Side-chain replacements in a minibinder against a DUF2004 domain-containing protein

The starting design was a 65-residue minibinder with two helices, both modelled against a DUF2004 domain-containing protein from the Chryseobacterium group.

Target sequence: MENKYNKILDIEFKEVDIGLEKTEFIQEYSKLSFNGFFFVKSIESENTELKSYLNSIHKPLEDFDINISFQSASIDAKDFIFNLIKNKSLKKLSLSFYDEDDYLTIDSKYDSFENFRKLYISELNKIKLQKRLYQIANEGSIYDKWNISDRLTSKMIDDFIGNLFDNNNYRIFELSDWNGFDMGWYVSFLFINLEKSQITFFAKDDYD

Starting design: SRTREISKKVIKDLYDEHEKFMDENAGNLSEEESAILSGAFHEFLRELKDVFMELIRKEIKEERQ

The two are predicted to dock like this:
């Protein structure tokens, strides 16, 4: 089966520390008690073709409506994500997306692109990400409330986003909410810093 | 809990109906229209899930007291 992103399966990724765990947002969010998991993890590669793959992900020719909070990711973007999450080196980094051993609980029926492309995946800009992270923070965990003021919450989130991206050269995808059959507070983001060819996974699940 | 089970069924039923609608109308929707409808529906589902999870959180706190 031939596709545009098949070589991504063989790219060797390594974890990189870009300072996200030291941001106030991650420090405070990590204090919540999750019956599940929460992590943020950044990866990069010495593979010289990675930058070309990242920059080739189809971008919409125009914003459909700047006032709409969410936009469905293109099929091309889903093809990229599908191949990325199946990359073998990610398992060594504790980034498993399969239902057997994974943190992210993606159902095994999505192991084929025919089914995976049916998943709703949104693409966001920084403004929509800020709003989404604000909502996520205020949801707290099932046992703990977020009790930080609105102003400080917004500031922490802005600082966190500033640590993710150097400028406006980025892609942001949200992978959450397709598993609504198991009621939990599942959140999953994929952040791409196109300037540095760095990929960050932000994921959380919380069940009672 | 009963609230959790009912919430799961409501969310699942809504999701299934939306997917059926999108499938039945795929030939009549542009890419832009499909993206807008899917985005709006999933935002609605997220808001509904937030309400259900808040109710479940209240049940958990009452049971622990």
């Amino acid at each position: 089966m031939e596709n545009k992103y098949n070589k991504i399966l063989d790219i060797e990724f390594k974890e990189v520390d870009i300072g996200l765990e030291k941001t106030e947002f991650i420090q405070e969010y990590s204090k919540l008690s999750f019956n599940g998991f929460f992590f943020v993890k950044s990866i990069e590669s010495e593979n010289t073709e990675l930058k070309s793959y990242l920059n080739s992900i189809h971008k919409p020719l125009e914003d459909f409506d700047i006032n709409i909070s969410f936009q469905s990711a293109s099929i091309d973007a889903k093809d990229f994500i599908f191949n990325l999450i199946k990359n073998k080196s990610l398992k060594k980094l504790s980034l498993s997306f399969y239902d057997e051993d994974d943190y992210l609980t993606i159902d095994s029926k999505y192991d084929s692109f025919e089914n995976f492309r049916k998943l709703y995946i949104s693409e966001l800009n920084k403004i929509k990400l800020q709003k989404r992270l604000y909502q996520i923070a205020n949801e707290g965990s099932i046992y703990d409330k977020w009790n930080i003021s609105d102003r400080l919450t917004s500031k922490m989130i802005d600082d966190f986003i500033g640590n993710l991206f150097d400028n406006n050269n980025y892609r942001i995808f949200e992978l959450s909410d397709w598993n609504g059959f198991d009621m939990g507070w599942y959140v999953s983001f994929l952040f791409i810093n196109l300037e540095k060819s760095q990929i960050t996974f932000f994921a959380k699940d919380d069940y009672d | 809990s009963r609230t959790r089970e009912i919430s799961k069924k409501v969310i699942k039923d809504l999701y299934d109906e939306h997917e059926k609608f999108m499938d039945e109308n795929a030939g009549n929707l542009s890419e832009e229209e499909s993206a807008i409808l899917s985005g709006a529906f999933h935002e609605f589902l997220r808001e509904l899930k937030d309400v259900f999870m808040e109710l479940i959180r209240k049940e958990i706190k009452e049971e622990r007291q």

On the first helix, binder R4 and K8 formed salt bridges with target D208 and D182, respectively, and the helix rested against the target loop carrying F181 and M183. The second helix ran from target F64, I68 and F70, past Y120 and R132, to the loop residues I142, Y143 and W185. Each candidate was made from the best design so far and compared with it. All structures and effects described here are model predictions, and none was tested experimentally.

The first candidate, M53L, left predicted binding unchanged. In the binder's second helix, leucine lay against target M183, G184 and W185 just as methionine had, suggesting that either hydrophobic side chain could fill this space. Binder K12 lost its contact with target F181, and the starting design was retained.

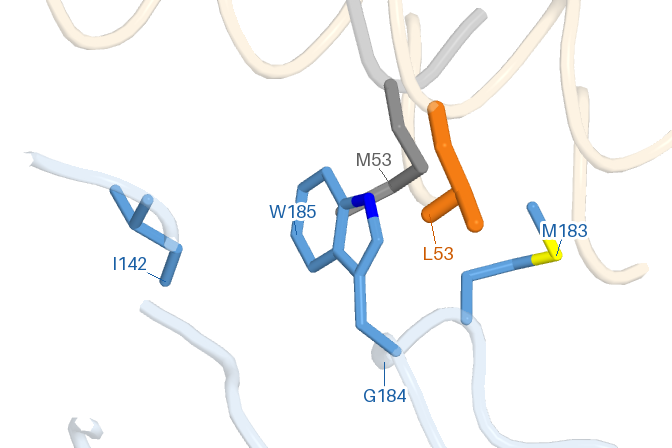
M53L beside target M183, G184 and W185, with the old side chain in gray, the new one in orange and target residues in blue. Only one of the repeated predictions is pictured each time, with dashes for its possible hydrogen bonds; the text counts only contacts that most of the models share.

R4Y, in the first helix, produced a large increase in predicted affinity. Arginine had paired with target D208 and hydrogen-bonded to the M183 backbone, whereas tyrosine nestled among target I142, W185, Y207 and D208. An aromatic ring probably suited this largely hydrophobic cluster better than a charged group did. The pose also shifted: binder S1 gained hydrogen bonds to target D208, and binder S7 moved from target M183 to W185, while binder Y15 and D50 lost contact with target F181 and Q135, respectively. R4Y was carried forward.

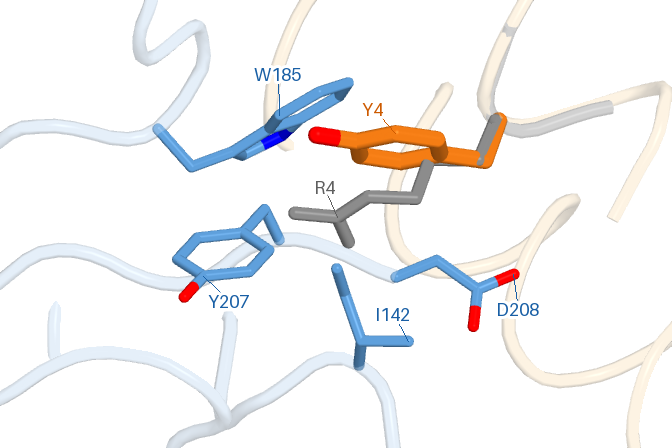
R4Y among target I142, W185, Y207 and D208, with the old binder superimposed on the new pose.

R57H was predicted to be neutral and was not kept. Late in the second helix, arginine had hydrogen-bonded to the backbone of target E139 and S141 and lain along I142, D144 and K145. The shorter histidine preserved the contacts with S141, I142 and K145, so the full reach of arginine appeared dispensable.

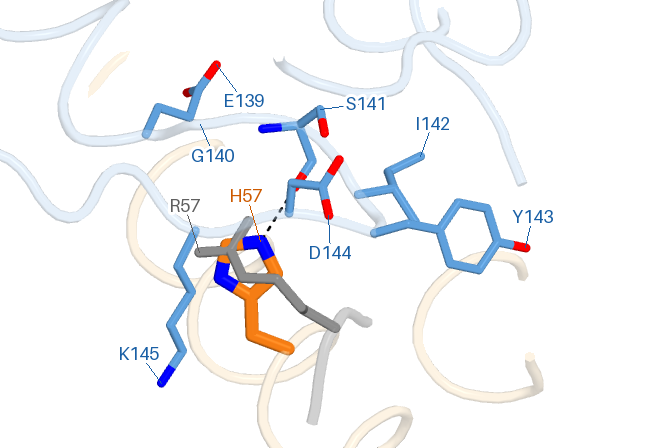
R57H beside the target segment from E139 to K145.

The candidate S1M/I36F/M53L was predicted to bind much more weakly and was discarded. At the binder's N terminus, methionine still touched target D208 but lacked the hydrogen bonds serine had made. Binder F36 gained contact with target F70, while binder L53 kept target I142 and W185 but lost E139 and S141. Binder S7 and I11 also came away from target W185. Loss of the polar anchor at D208 was a plausible cause, although it was not isolated.

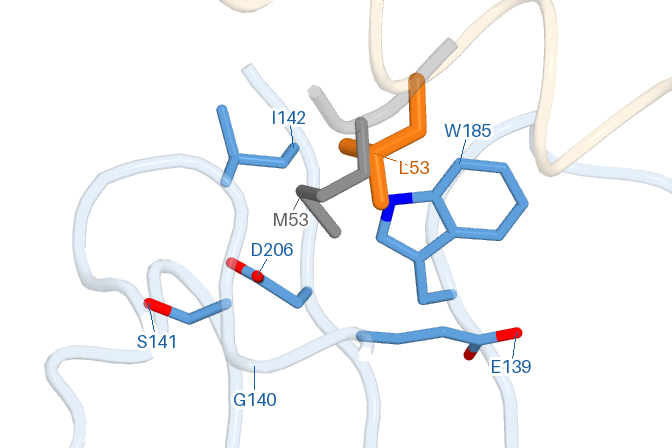
M53L with target E139, S141, I142 and W185.

Predicted binding was improved by L45K/R46N/D50S, in the middle of the second helix. Binder L45 had lacked a stable partner, and lysine there formed a salt bridge with target D177. Binder R46 had paired with target E174 and D177 but sat near the positive R132; asparagine gave up those salt bridges and hydrogen-bonded to R132, with a backbone hydrogen bond to target Q135. Binder D50 had faced the equally negative target E139, to which serine now hydrogen-bonded. Better charge matching probably explained the gain, though no single replacement could be credited. All three were carried forward with R4Y.

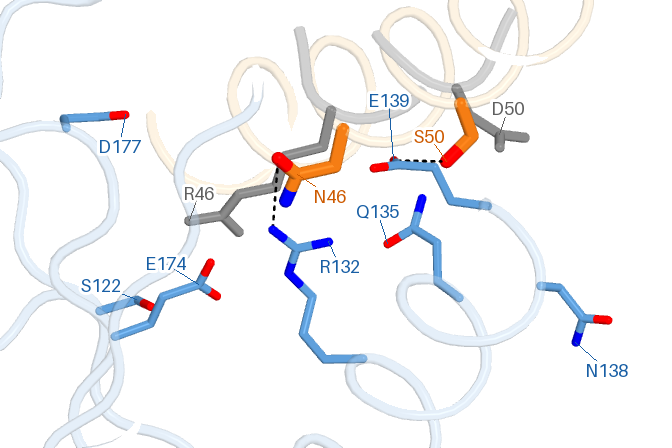
R46N and D50S with target R132, Q135, E139, E174 and D177.

When R57H was tried on this new background, predicted affinity was unchanged. Histidine held the hydrogen bond to the backbone of target S141 but not that to E139. Binder I11 and I60 gained contacts with target W185 and I142, respectively, which may have offset the loss. Arginine was retained.

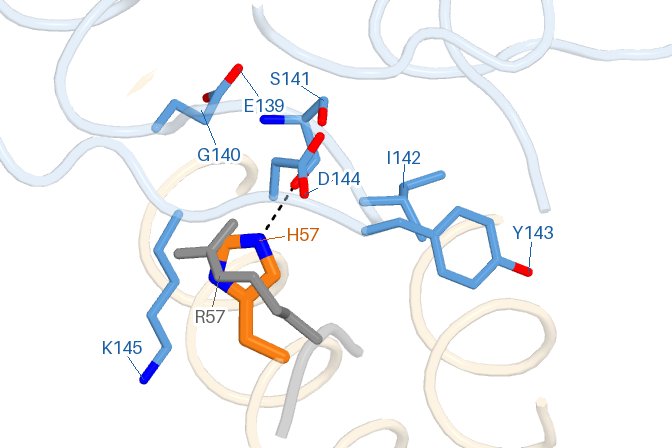
R57H near target E139, S141, I142 and K145.

E33L/A35D/M53L had a neutral predicted effect and was not adopted. Binder position 33 had no persistent partner before or after, and position 35 only grazed the target near F70. Binder L53 reproduced the contacts of methionine with target E139, S141, I142 and W185. This tolerance made M53L a less likely cause of the earlier decrease with S1M/I36F/M53L.

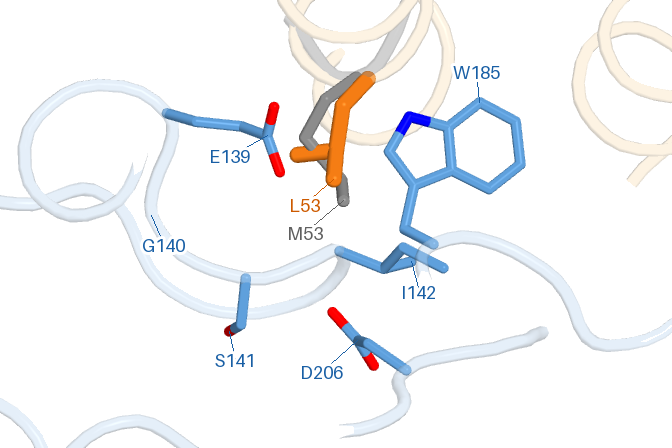
M53L next to target E139, S141, I142 and W185.

With T3A, predicted binding stayed about the same. Neither threonine nor alanine at this early position in the first helix engaged the target steadily, so removing the hydroxyl group cost no interface contact. The replacement was not kept.

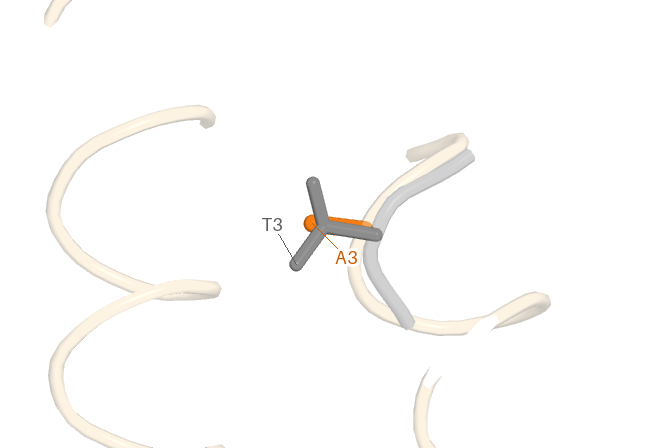
T3A on the binder, with no target residue close enough to be drawn.

E19D was predicted neither to strengthen nor to weaken binding. It shortened an acidic side chain of the first helix while preserving its charge, and neither form had a lasting target contact in this background. Binder E19 remained.

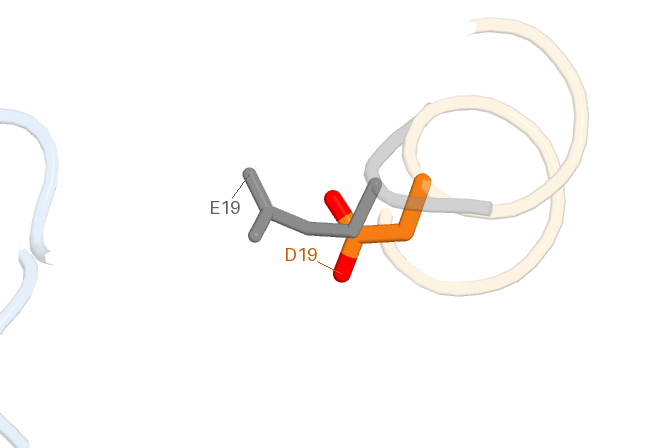
E19D, with no target residue near enough to appear.

For N46H/I56V/R64K, predicted affinity matched that of the best design so far, which was retained. Binder H46 preserved the hydrogen bonds to target R132 and Q135, consistent with histidine serving as another polar, mostly uncharged partner. The smaller binder V56 kept target W185 and exchanged I142 for D208, and binder K64 lost only a marginal contact with target Y143.

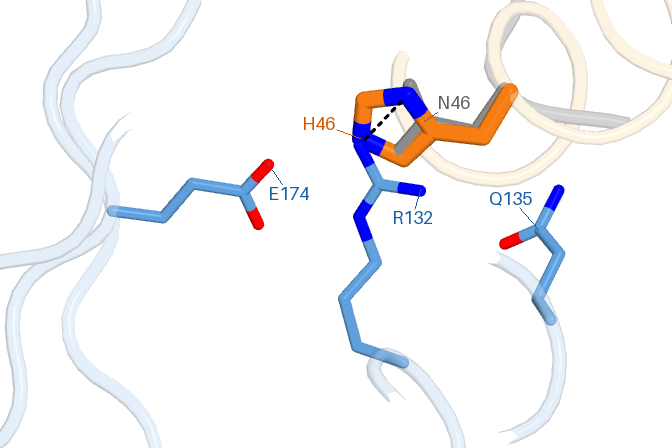
N46H with target R132, Q135 and E174.

S38A/K49Y/R57K was predicted to weaken binding and was rejected. Binder A38 still met target Y120, and binder Y49 kept both the contact and the backbone hydrogen bond with target W185. Binder K57 hydrogen-bonded to the backbone of target E139, S141 and D144, but no longer lay along D144 and K145 as arginine had. Binder S7 also lost target W185. These modest differences did not clearly explain the decrease.

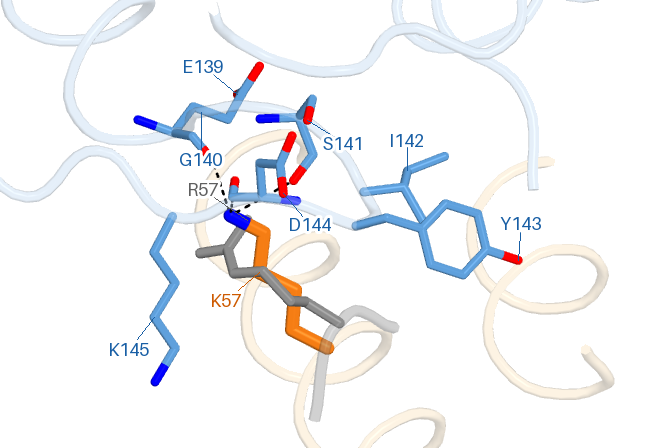
R57K alongside target E139, S141, I142, D144 and K145.

The combination Y4W/I11V/K49V was predicted to be neutral and was not carried forward. Tryptophan occupied the same cluster as tyrosine, target I142, W185, Y207 and D208, suggesting room for a larger ring. Binder V11 gained contact with target W185. Binder V49 rested against target G184 and W185 but lacked the backbone hydrogen bond seen with lysine, so small gains and losses may have cancelled.

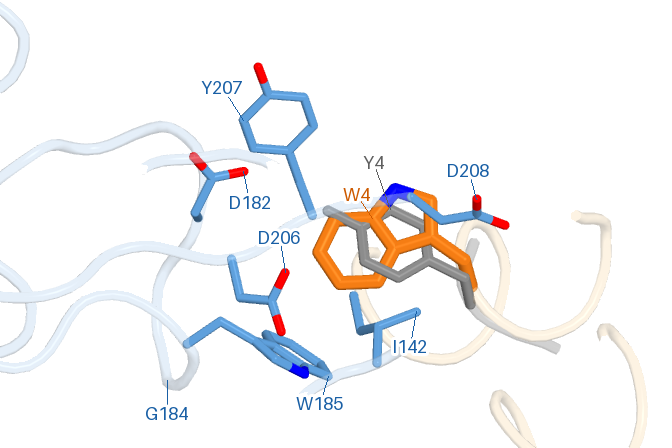
Y4W among target I142, W185, Y207 and D208.

E43I made no appreciable difference to predicted affinity. In the second helix, glutamate had only brushed target F70, and isoleucine formed no stable contact, so the added hydrophobic surface apparently went unused. Binder E43 was kept.

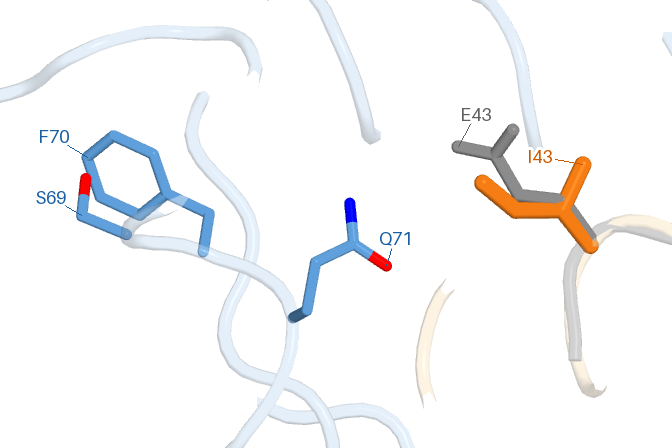
E43I near target S69, F70 and Q71.

With Y4N/N46Y/R57Y, predicted affinity decreased sharply, and the candidate was discarded. Binder N4 hydrogen-bonded to target W185 and touched D208, but the ring's packing against I142, W185 and Y207 was gone. Binder Y46 reached target F70 and E174 while losing the hydrogen bond to R132. Binder Y57 lay along target I142 to K145 without arginine's hydrogen bonds to the backbone. Given the effect of R4Y alone, removal of that ring was probably a major contributor, although the other replacements could have added to the loss.

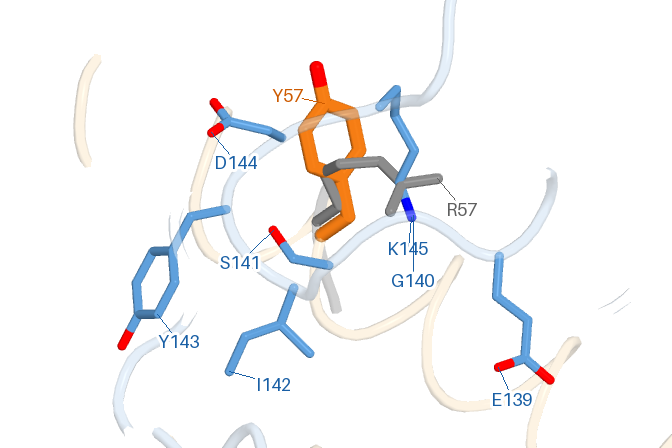
R57Y beside target I142, Y143, D144 and K145.

I11Y/N46R/I56F was predicted to be strongly deleterious and was not adopted. Arginine at binder position 46 regained its salt bridge with target E174 but again placed positive charge beside R132. Binder Y11 reached target M183, and binder F56 kept target W185 but lost I142. In addition, binder Y4 lost target I142, and binder K49 separated from target W185. Charge repulsion and crowding by the new rings may both have contributed, but their effects could not be separated.

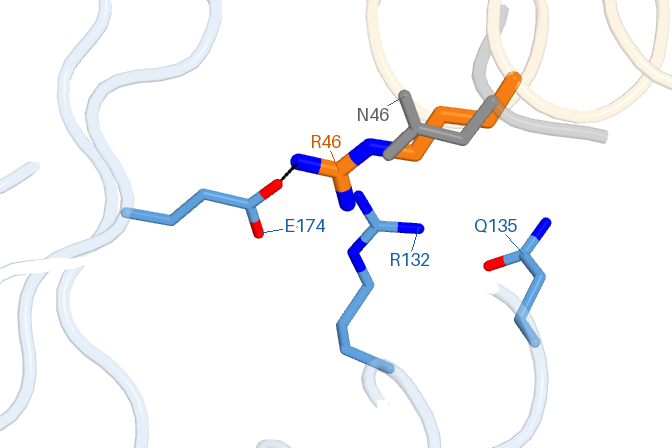
N46R with target R132, Q135 and E174.

I36Y left predicted binding unchanged. Early in the second helix, tyrosine settled against target F70, which isoleucine had scarcely reached. The absence of a gain suggested that this peripheral aromatic contact contributed little, and isoleucine was retained.

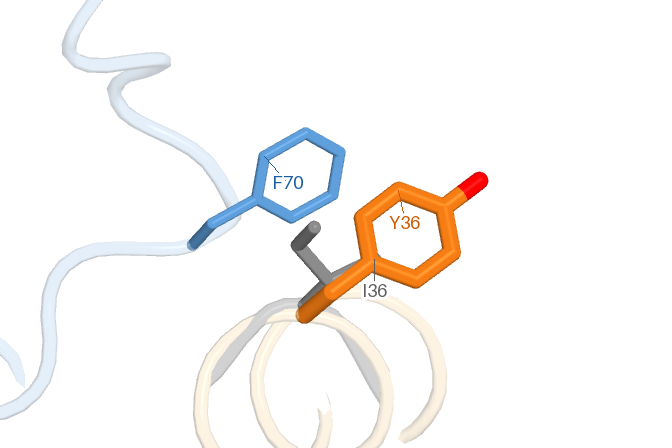
I36Y next to target F70.

The candidate Y4F/A40V/I60V was predicted to bind about as tightly as the best design so far and did not replace it. Phenylalanine kept the contacts of tyrosine with target I142, W185, Y207 and D208 and added G184, implying that the ring mattered more than the hydroxyl group. Binder V40 lost a faint contact with target F70, and binder V60 touched target I142 as well as Y143.

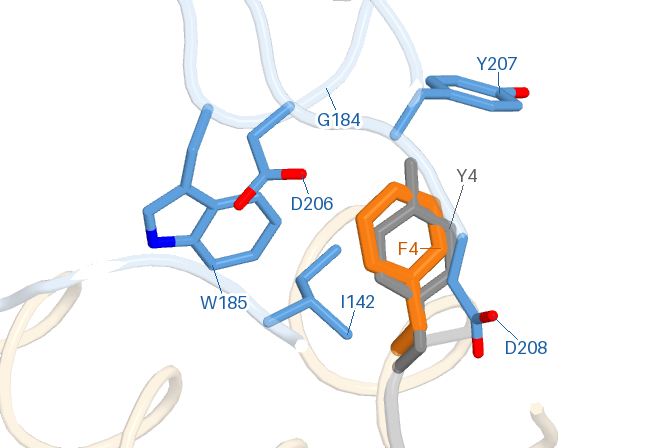
Y4F among target I142, G184, W185, Y207 and D208.

Y15N/I36F/H42V was predicted to be neutral and was not kept. Binder Y15 had lain against target D177 and F181, whereas asparagine only skimmed D177. Binder F36 gained contact with target F70, and binder V42 met target Y120 as histidine had. These sites either mattered little or compensated for one another. Tolerance of I36F here also pointed toward S1M as the likeliest source of the loss with S1M/I36F/M53L.

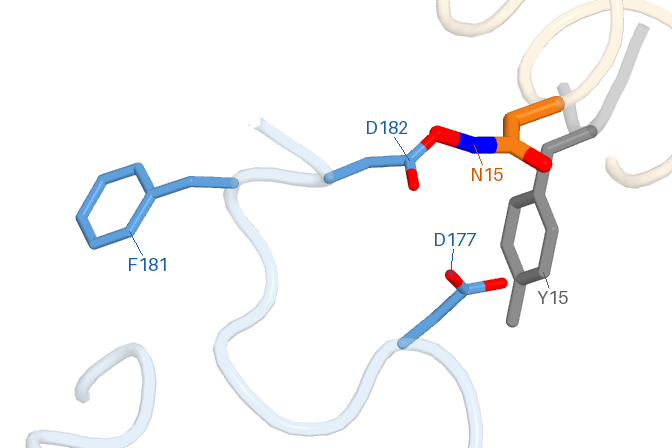
Y15N with target D177, F181 and D182.

The best design overall was R4Y/L45K/R46N/D50S. It was predicted to bind much more tightly than the starting design, and its interface was modelled with confidence.

Final design: SRTYEISKKVIKDLYDEHEKFMDENAGNLSEEESAILSGAFHEFKNELKSVFMELIRKEIKEERQ

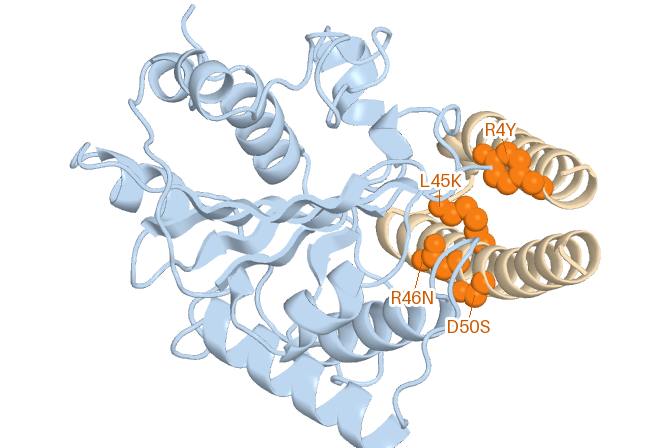
The whole final complex, with the target in pale blue, the binder in pale orange and the side chains that differ from the start as orange spheres.

Taken together, the predictions favored an aromatic side chain at binder position 4, set against target I142, W185 and Y207. Tyrosine gave the only gain traced to a single replacement, and candidates with phenylalanine or tryptophan did about as well. Binder positions 53 and 56 covered the same I142 and W185 surface with aliphatic side chains: methionine or leucine at 53, and isoleucine at 56, where valine was also tolerated. Around this core, the predictions supported keeping binder S1 hydrogen-bonded to target D208, and arginine or histidine at binder position 57 against the target backbone at S141.

Along the second helix, the predictions favored, as a group, lysine at binder position 45 opposite target D177, asparagine or histidine at 46 opposite target R132, and serine at 50 opposite target E139. The features to avoid, inferred mostly from combined replacements, were like charges beside R132 or E139, loss of the ring at binder position 4 or of the N-terminal hydrogen bonds, and possibly bulky rings at binder positions 11 and 56. Added hydrophobic bulk near target F70 and replacements away from the interface brought no predicted benefit.